User: An exposed isoleucine on a strand of my target, the UPF0102 protein IJ21_21350 from Paenibacillaceae, meets two loops of a nanobody binder.

The target is MNNEYGRMPSALSRRHVTGRKGEQAALEHLERHGYTIIGRNWRCRSGELDLIATEGDRIVFVEVRSRRSVNRFGTPLESVDVRKQLQVRATAQVFLRARGLEHCKIRFDVIAVIIGPGGEIAELKHIEGAF

The starting binder is EVQLLESGGGEVQPGGSLRLSCAASGFTFSRSHMSWYRQAPGKQREWVSTIFYMGSTLYAESVKGRFTISRDNAKNTLYLQMSSLRAEDTAVYYCAKARDRVFDWLTDEEDYEYWGQGTLVTVKP

Predicted structure:
């Protein structure tokens, strides 16, 4: 009965909790730095856009990457592979078309967030124009 | 009580200019996102432009470069400066206040909680 609206919060994994903390930190960072958030977790068949913001007359699509501080393996957190970059670009074009904004200036950013053992924000890096 | 009162509509020749105003009261204007919408006869109401409380602006493609949205927070007034007017700009223009703290916002009417009565702009043939 309750799952007609998707997954219930009680079924969330540790990765989902880390991701939500990272997205909230990124959102707060953007607001403190003069961005206005106009969308979050926007989905279509092509994929998902984590955060969508405006700065001046520009629309900025922000990919949020989160990791717990105890997870030290893999590529740098701020690195987004080419397949993911292409997926985000395609999804952004769907968003822009759906809203009649194809003519607007755009930028793609990454915000990389390290979550500490107590759930605190240990590090945050904002890479403008990351791809 | 929230009130939005548009003014400045009228008849104008093609290529002409008009400035619309929207006097706002009953809410904290300086912390609100504000938009203009318009409805031509027989058509759906359409988004024209938004100004966010931080000052960012967005425009529909059909009006970009010809219309300028602005706000005066000291006077609680939203403006739309229209220039290079065309016959297809003939419509009733509405001032709209966004819901507080809107995510997934952009151009959807559902993101706006208060609307003015509208002011008619007629661009003569």
């Amino acid at each position: 009965m309750n799952n007609e609206y998707g997954r219930m919060p009680s079924a969330l994994s540790r990765r989902h909790v880390t991701g939500r903390k990272g997205e909230q930190a990124a959102l707060e960072h953007l607001e403190r730095h003069g961005y206005t958030i106009i969308g979050r977790n926007w989905r279509c068949r092509s994929g998902e856009l984590d955060l969508i913001a405006t700065e001046g007359d520009r629309i900025v699509f922000v990919e949020v990457r989160s990791r717990r501080s105890v997870n030290r393996f893999g590529t740098p957190l701020e690195s987004v592979d080419v397949r993911k970059q292409l997926q985000v670009r395609a999804t952004a074009q769907v968003f822009l078309r759906a809203r009649g904004l194809e003519h607007c200036k755009i930028r793609f950013d990454v915000i990389a967030v390290i979550i500490g053992p107590g759930g605190e924000i240990a590090e945050l890096k904002h890479i403008e124009g990351a791809f | 009580e929230v009130q939005l009162l548009e003014s400045g509509g009228g008849e104008v020749q093609p290529g002409g200019s008009l400035r619309l105003s929207c006097a706002a009261s009953g809410f904290t204007f300086s912390r609100s996102h504000m938009s203009w919408y318009r409805q031509a006869p027989g058509k759906q109401r359409e988004w024209v432009s938004t100004i966010f409380y931080m000052g960012s602006t967005l425009y529909a493609e059909s009006v970009k470069g010809r219309f300028t949205i602005s706000r005066d927070n000291a006077k609680n007034t939203l403006y739309l400066q229209m220039s290079s007017l065309r016959a297809e700009d003939t419509a009733v223009y509405y001032c709209a206040k966004a819901r507080d703290r809107v995510f997934d916002w952009l151009t959807d009417e559902e993101d706006y909680e208060y609307w003015g009565q509208g002011t008619l702009v007629t661009v003569k043939p």

How do they fit together?

Model: That isoleucine, target I38, lies against binder F52 in CDR2 and W105 in CDR3. CDR2 also meets the target's G56 loop, while the framework reaches target L101 and H103. Numbering is sequential along each chain, with no antibody scheme. Every structure and binding outcome here comes from computation, not experiment.

User: Binder H33 grazes target T36, L58 rests on target I59, and Y59's backbone hydrogen-bonds to target H103. Does H33G/L58V/Y59S improve binding, or is it a liability?

Model: It's predicted to be a serious liability, with no reliable bound arrangement. All three side chains shrink, which may remove support, but their effects can't be separated.

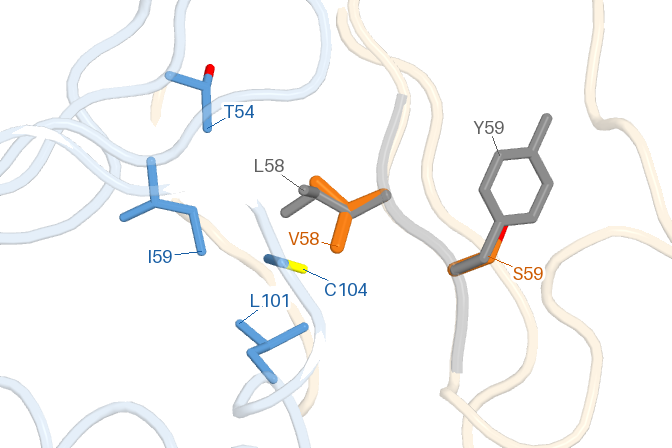
L58V/Y59S is overlaid on the parent pose, with old side chains gray, new ones orange, and target T54, I59, L101 and C104 blue. Each close-up shows one of several predicted models, with close polar atoms joined by dashes; the text follows the consensus of the predictions, so the two can differ.

User: Binder S56 hydrogen-bonds to target G56's backbone, W105 pairs backbones with target I38, and D108 brushes target R99. How would binding shift with S56N/W105S/D108E?

Model: It would likely weaken sharply, and the variant finds no convincing fit. Crowding at binder position 56 or lost hydrophobic contact at 105 could contribute.

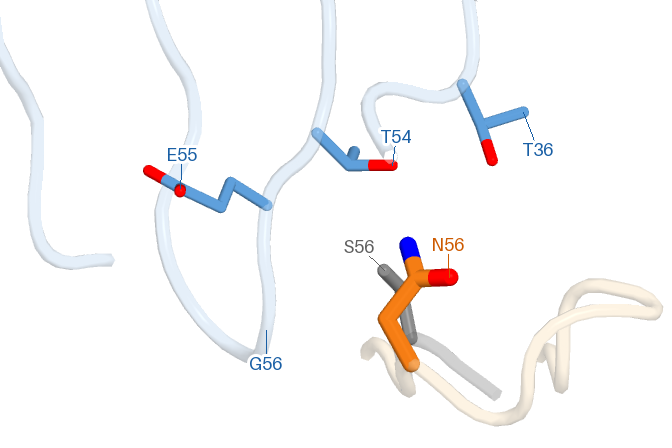
S56N is overlaid on the parent pose near target T36, T54, E55 and G56.

User: Binder L106 leans on target R99, which T107 just reaches. How's binding affected by S56N/L106F/T107M?

Model: Very negatively in the prediction, again without a settled placement. The shared S56N is a suspect, though neither variant isolates it.

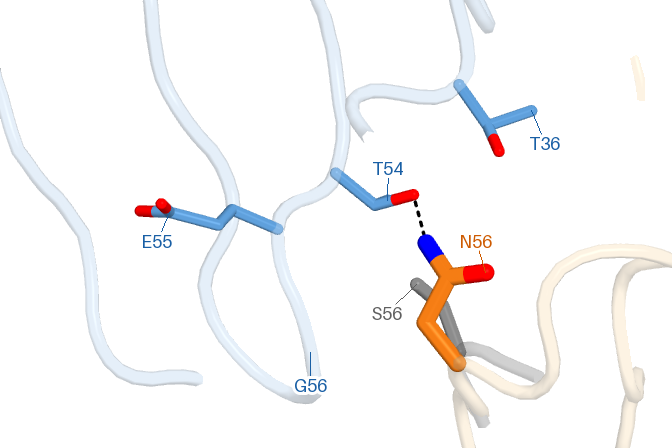
S56N appears with target T36, T54, E55 and G56.

User: Does S56R alone, replacing the serine against target G56, help or hurt?

Model: It's expected to hurt badly, and no dependable complex emerges. Serine probably fits close against the target loop, where arginine's long side chain lacks room.

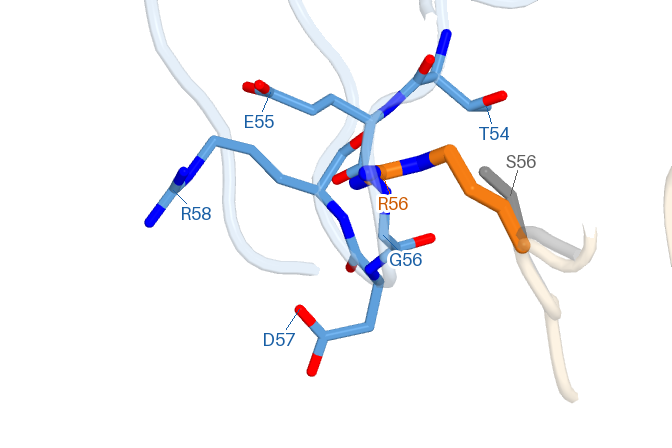
S56R is overlaid on the parent pose beside target T54 through R58.

User: Binder V102 in CDR3 has no lasting target contact. How would binding shift with V102K?

Model: It would probably strengthen. The lysine forms a salt bridge with E31 on a target helix, apparently supplying the reach and charge that valine lacks. This variant becomes the parent sequence.

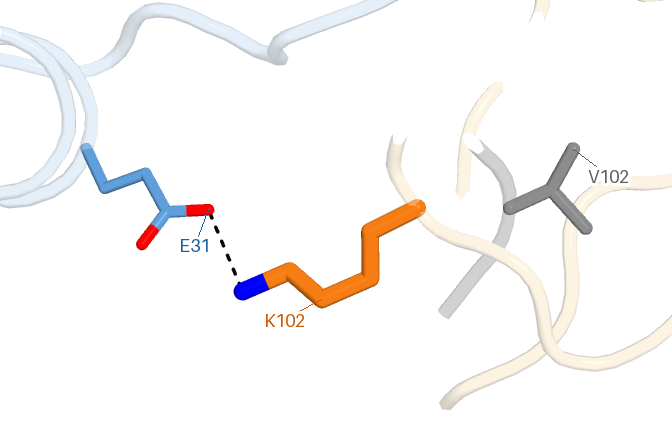
V102K appears with target E31.

User: Binder S56 now also hydrogen-bonds to target T54. F103 lies against target L27, I37 and R40 and pairs backbones with G39, while D104 skims target I38. How's binding affected by S56Y/F103L/D104S?

Model: Very negatively, as computed, with no clear docking position. Tyrosine may crowd the loop as arginine seems to, though the CDR3 mutations could also matter.

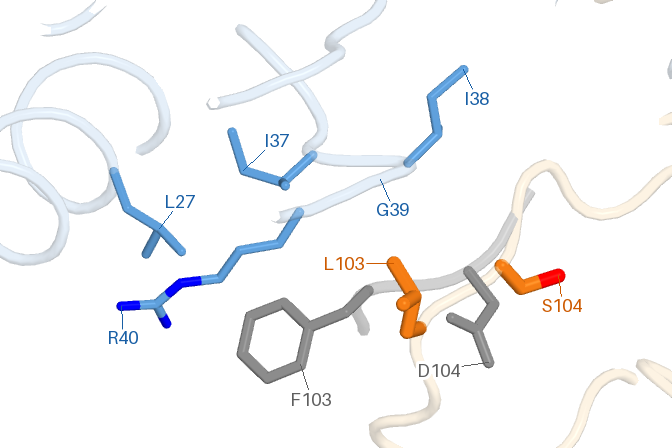
F103L/D104S is overlaid on the parent pose near target L27 and I37 through R40.

User: Does D104F alone, at that light contact with target I38, improve binding, or is it a liability?

Model: It's a major predicted liability, leaving no credible fit. So faint a contact doesn't explain that; aspartate may help shape CDR3.

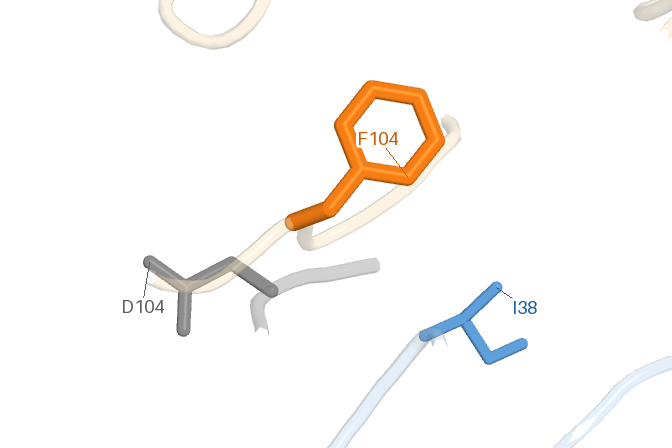
D104F appears with target I38.

User: Binder M54 touches target G34, F103 covers the target's L27 patch, and W105 lies on target I38 and L101. How would binding shift with M54A/F103Y/W105I?

Model: It would probably strengthen. Y103 keeps target L27, I37 and R40, while A54 only grazes target T36 and I105 target I38. Hydrogen bonds to the target backbone at G39 and G56 disappear, so the contacts don't explain the gain, though less bulk may ease the fit. All three mutations enter the parent sequence.

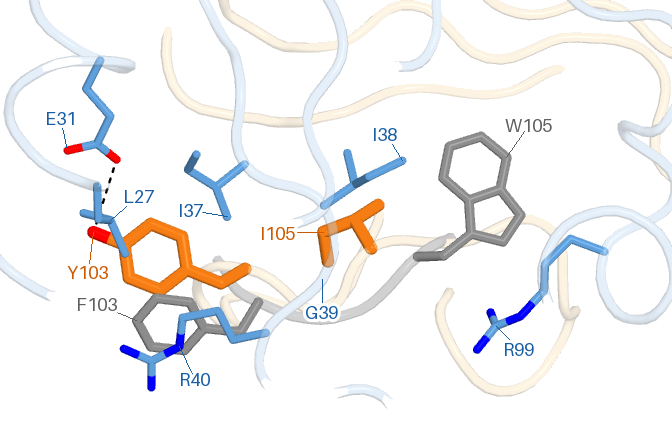
F103Y/W105I appears with target L27, E31, I37 through R40, and R99.

User: Binder Y53 skims target E31, I105 skims target I38, and S56 hydrogen-bonds to target T54. How's binding affected by Y53F/S56P/I105L?

Model: Very negatively, by prediction, with the binder's position unresolved. Proline removes serine's hydroxyl and constrains the backbone, making it a plausible but unproven cause.

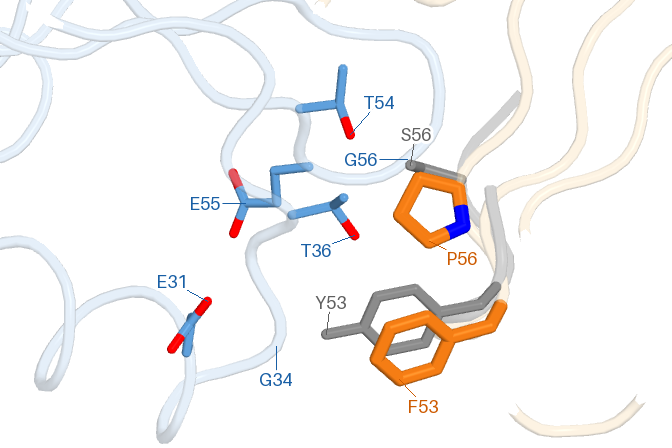
Y53F/S56P appears with target E31, G34, T36 and T54 through G56.

User: Binder T57 pairs backbones with target G56, L106 meets target F95 and R99, and T107 hydrogen-bonds to that arginine's backbone. Does T57L/L106W/T107Y help or hurt?

Model: It's predicted to hurt greatly. W106 adds target I38 and L101, and Y107 rests on target R99 and L101. However, L57 loses the backbone pairing, S56 its packing against target T54, and binder E61 its hydrogen bond to target H103. The larger rings may pry the rest of the interface away.

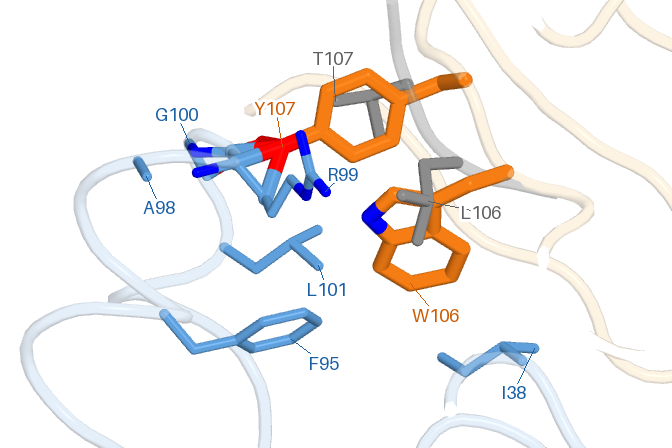
L106W/T107Y appears with target I38, F95 and A98 through L101.

User: How would binding shift with Y103S, replacing the ring against target L27, I37 and R40?

Model: It would likely weaken. Serine keeps no consistent target contact, presumably being too short to reach this largely hydrophobic patch.

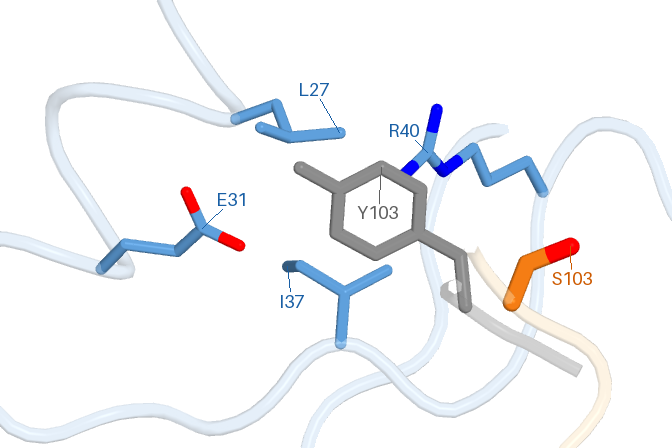
Y103S appears with target L27, E31, I37 and R40.

User: How's binding affected by Y53D/Y103S/I105Q, which also alters the light contacts with target E31 and I38?

Model: Very negatively in the modelling, which gives no trustworthy arrangement. Beyond the missing ring, aspartate may repel target E31, and polar glutamine may suit target I38 poorly.

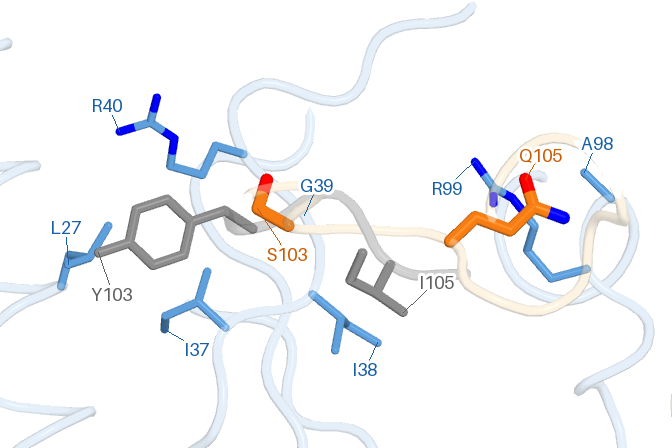
Y103S/I105Q is overlaid on the parent pose near target L27, I37 through R40, A98 and R99.

User: Binder T57 has its backbone bond to target G56, I105 just reaches target I38, and D108 has no regular partner. Does T57Y/I105V/D108S improve binding, or is it a liability?

Model: It improves predicted binding. Y57 keeps the bond and lies against target G56 and D57, V105 nestles among target I38, F95 and R99, and S108 stays unengaged. Better packing in either loop could be responsible. This variant is now the parent sequence.

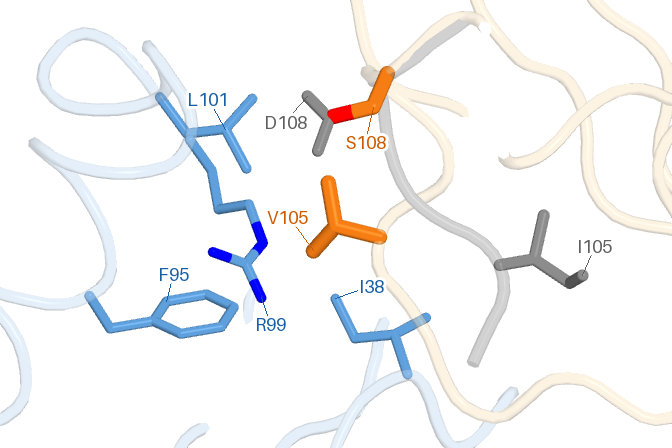
I105V/D108S appears with target I38, F95, R99 and L101, the old binder overlaid on the new pose.

User: Binder A54 brushes target T36, Y57 holds the target's G56 loop, and D104 grazes target I38 and R99. How would binding shift with A54W/Y57Q/D104E?

Model: It would likely weaken severely, with no well-defined complex. Added bulk at binder position 54, the lost ring at 57 or a reshaped CDR3 might each contribute.

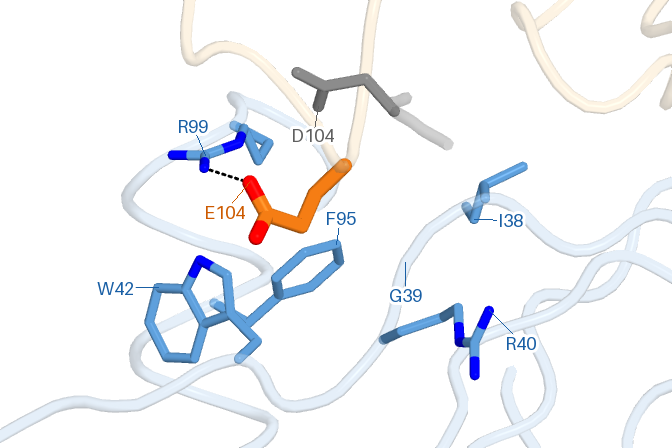
D104E appears with target I38 through R40, W42, F95 and R99.

User: Binder L58 now sits among target T54, I59 and L101. How's binding affected by L58W?

Model: Very negatively, the prediction suggests, and no reliable fit remains. Tryptophan probably overfills a hollow that suits leucine.

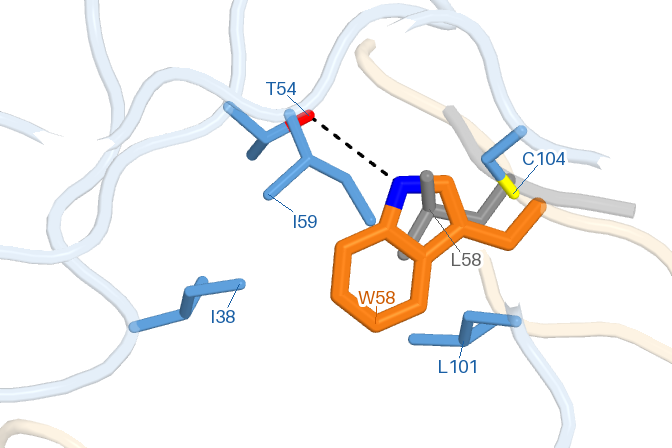
L58W appears with target I38, T54, I59, L101 and C104.

User: Binder S56 hydrogen-bonds to target T54 and tucks against E55 and G56 beside it. Does S56K help or hurt?

Model: It's expected to hurt badly, leaving the placement uncertain. Even with acidic target E55 nearby, small size and a hydroxyl seem to matter more than positive charge.

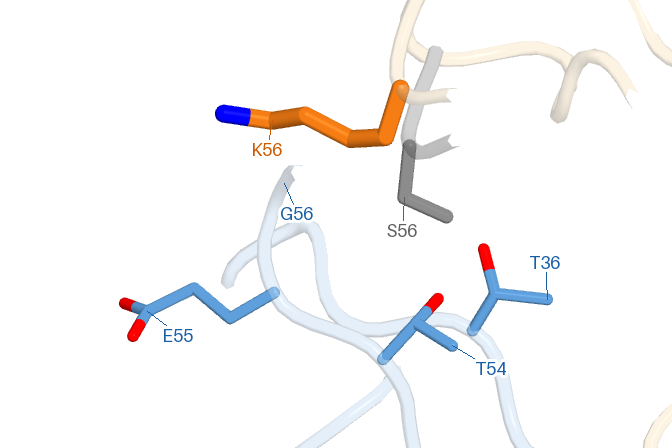
S56K appears with target T36, T54, E55 and G56.

User: Binder Y103 currently rests on target L27 and I37. How would binding shift with Y103M?

Model: It would probably not shift much. Methionine meets target I37, I38 and R40, while binder L58 loses target L101. A long hydrophobic side chain can apparently stand in for the ring. The parent sequence keeps tyrosine.

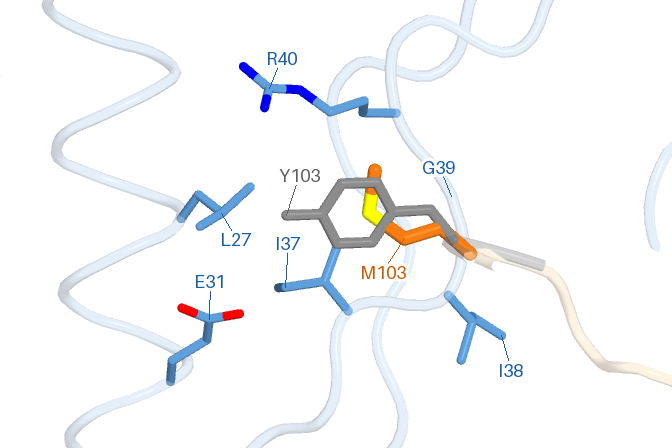
Y103M appears with target L27, E31 and I37 through R40.

User: Binder F52 spans target T36, I38 and T54, D104 skims target I38 and R99, and T107 brushes target R99 and L101. How's binding affected by F52D/D104E/T107S?

Model: Very negatively, as modelled, with no convincing docking. Placing a charge against target I38 is plausibly costly, but the other mutations may share responsibility.

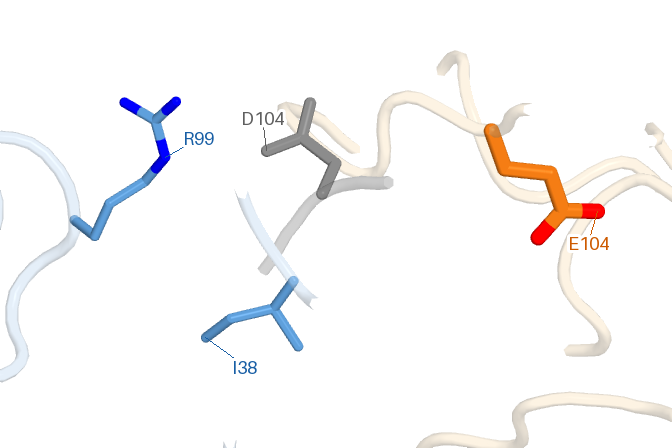
D104E is overlaid on the parent pose near target I38 and R99.

User: Which variant ranks highest overall?

Model: The one carrying M54A/T57Y/V102K/F103Y/W105V/D108S relative to the start. Its predicted binding is far better than the starting binder's, with moderate confidence in the modelled interface.

Its sequence is EVQLLESGGGEVQPGGSLRLSCAASGFTFSRSHMSWYRQAPGKQREWVSTIFYAGSYLYAESVKGRFTISRDNAKNTLYLQMSSLRAEDTAVYYCAKARDRKYDVLTSEEDYEYWGQGTLVTVKP

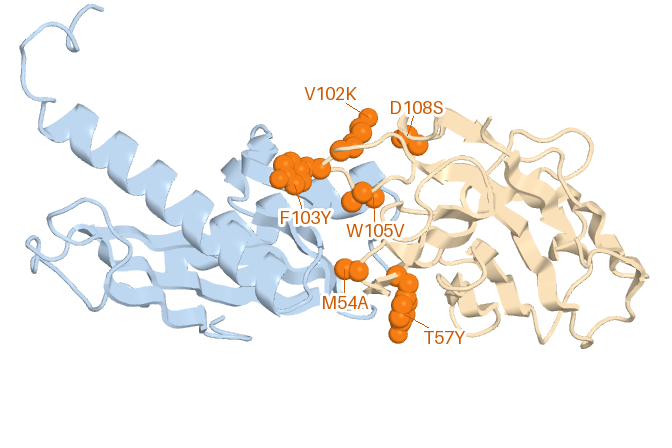
The whole complex shows the target in pale blue and the binder in pale orange, with side chains that differ from the start as orange spheres.

User: What does this target want from a binder?

Model: The predictions favor a closely fitted CDR2: aromatic F52 over target I38, small S56 hydrogen-bonding to target T54, Y57 pairing backbones with target G56, and medium-sized, hydrophobic L58 against target I59. Alongside, binder W47 covers target L101, while binder Y59, E61 and K64 hydrogen-bond with target H103.

In CDR3, they favor a ring or methionine at 103 against target I37 and, less certainly, compact valine at 105 among target I38, F95 and R99. Lysine at 102 is also favored, although its salt bridge to target E31 isn't among the final model's main contacts.

They argue against long side chains at binder position 56, tryptophan at 58, serine at 103 and phenylalanine at 104, and against gaining CDR3 contacts at the expense of backbone hydrogen bonds elsewhere.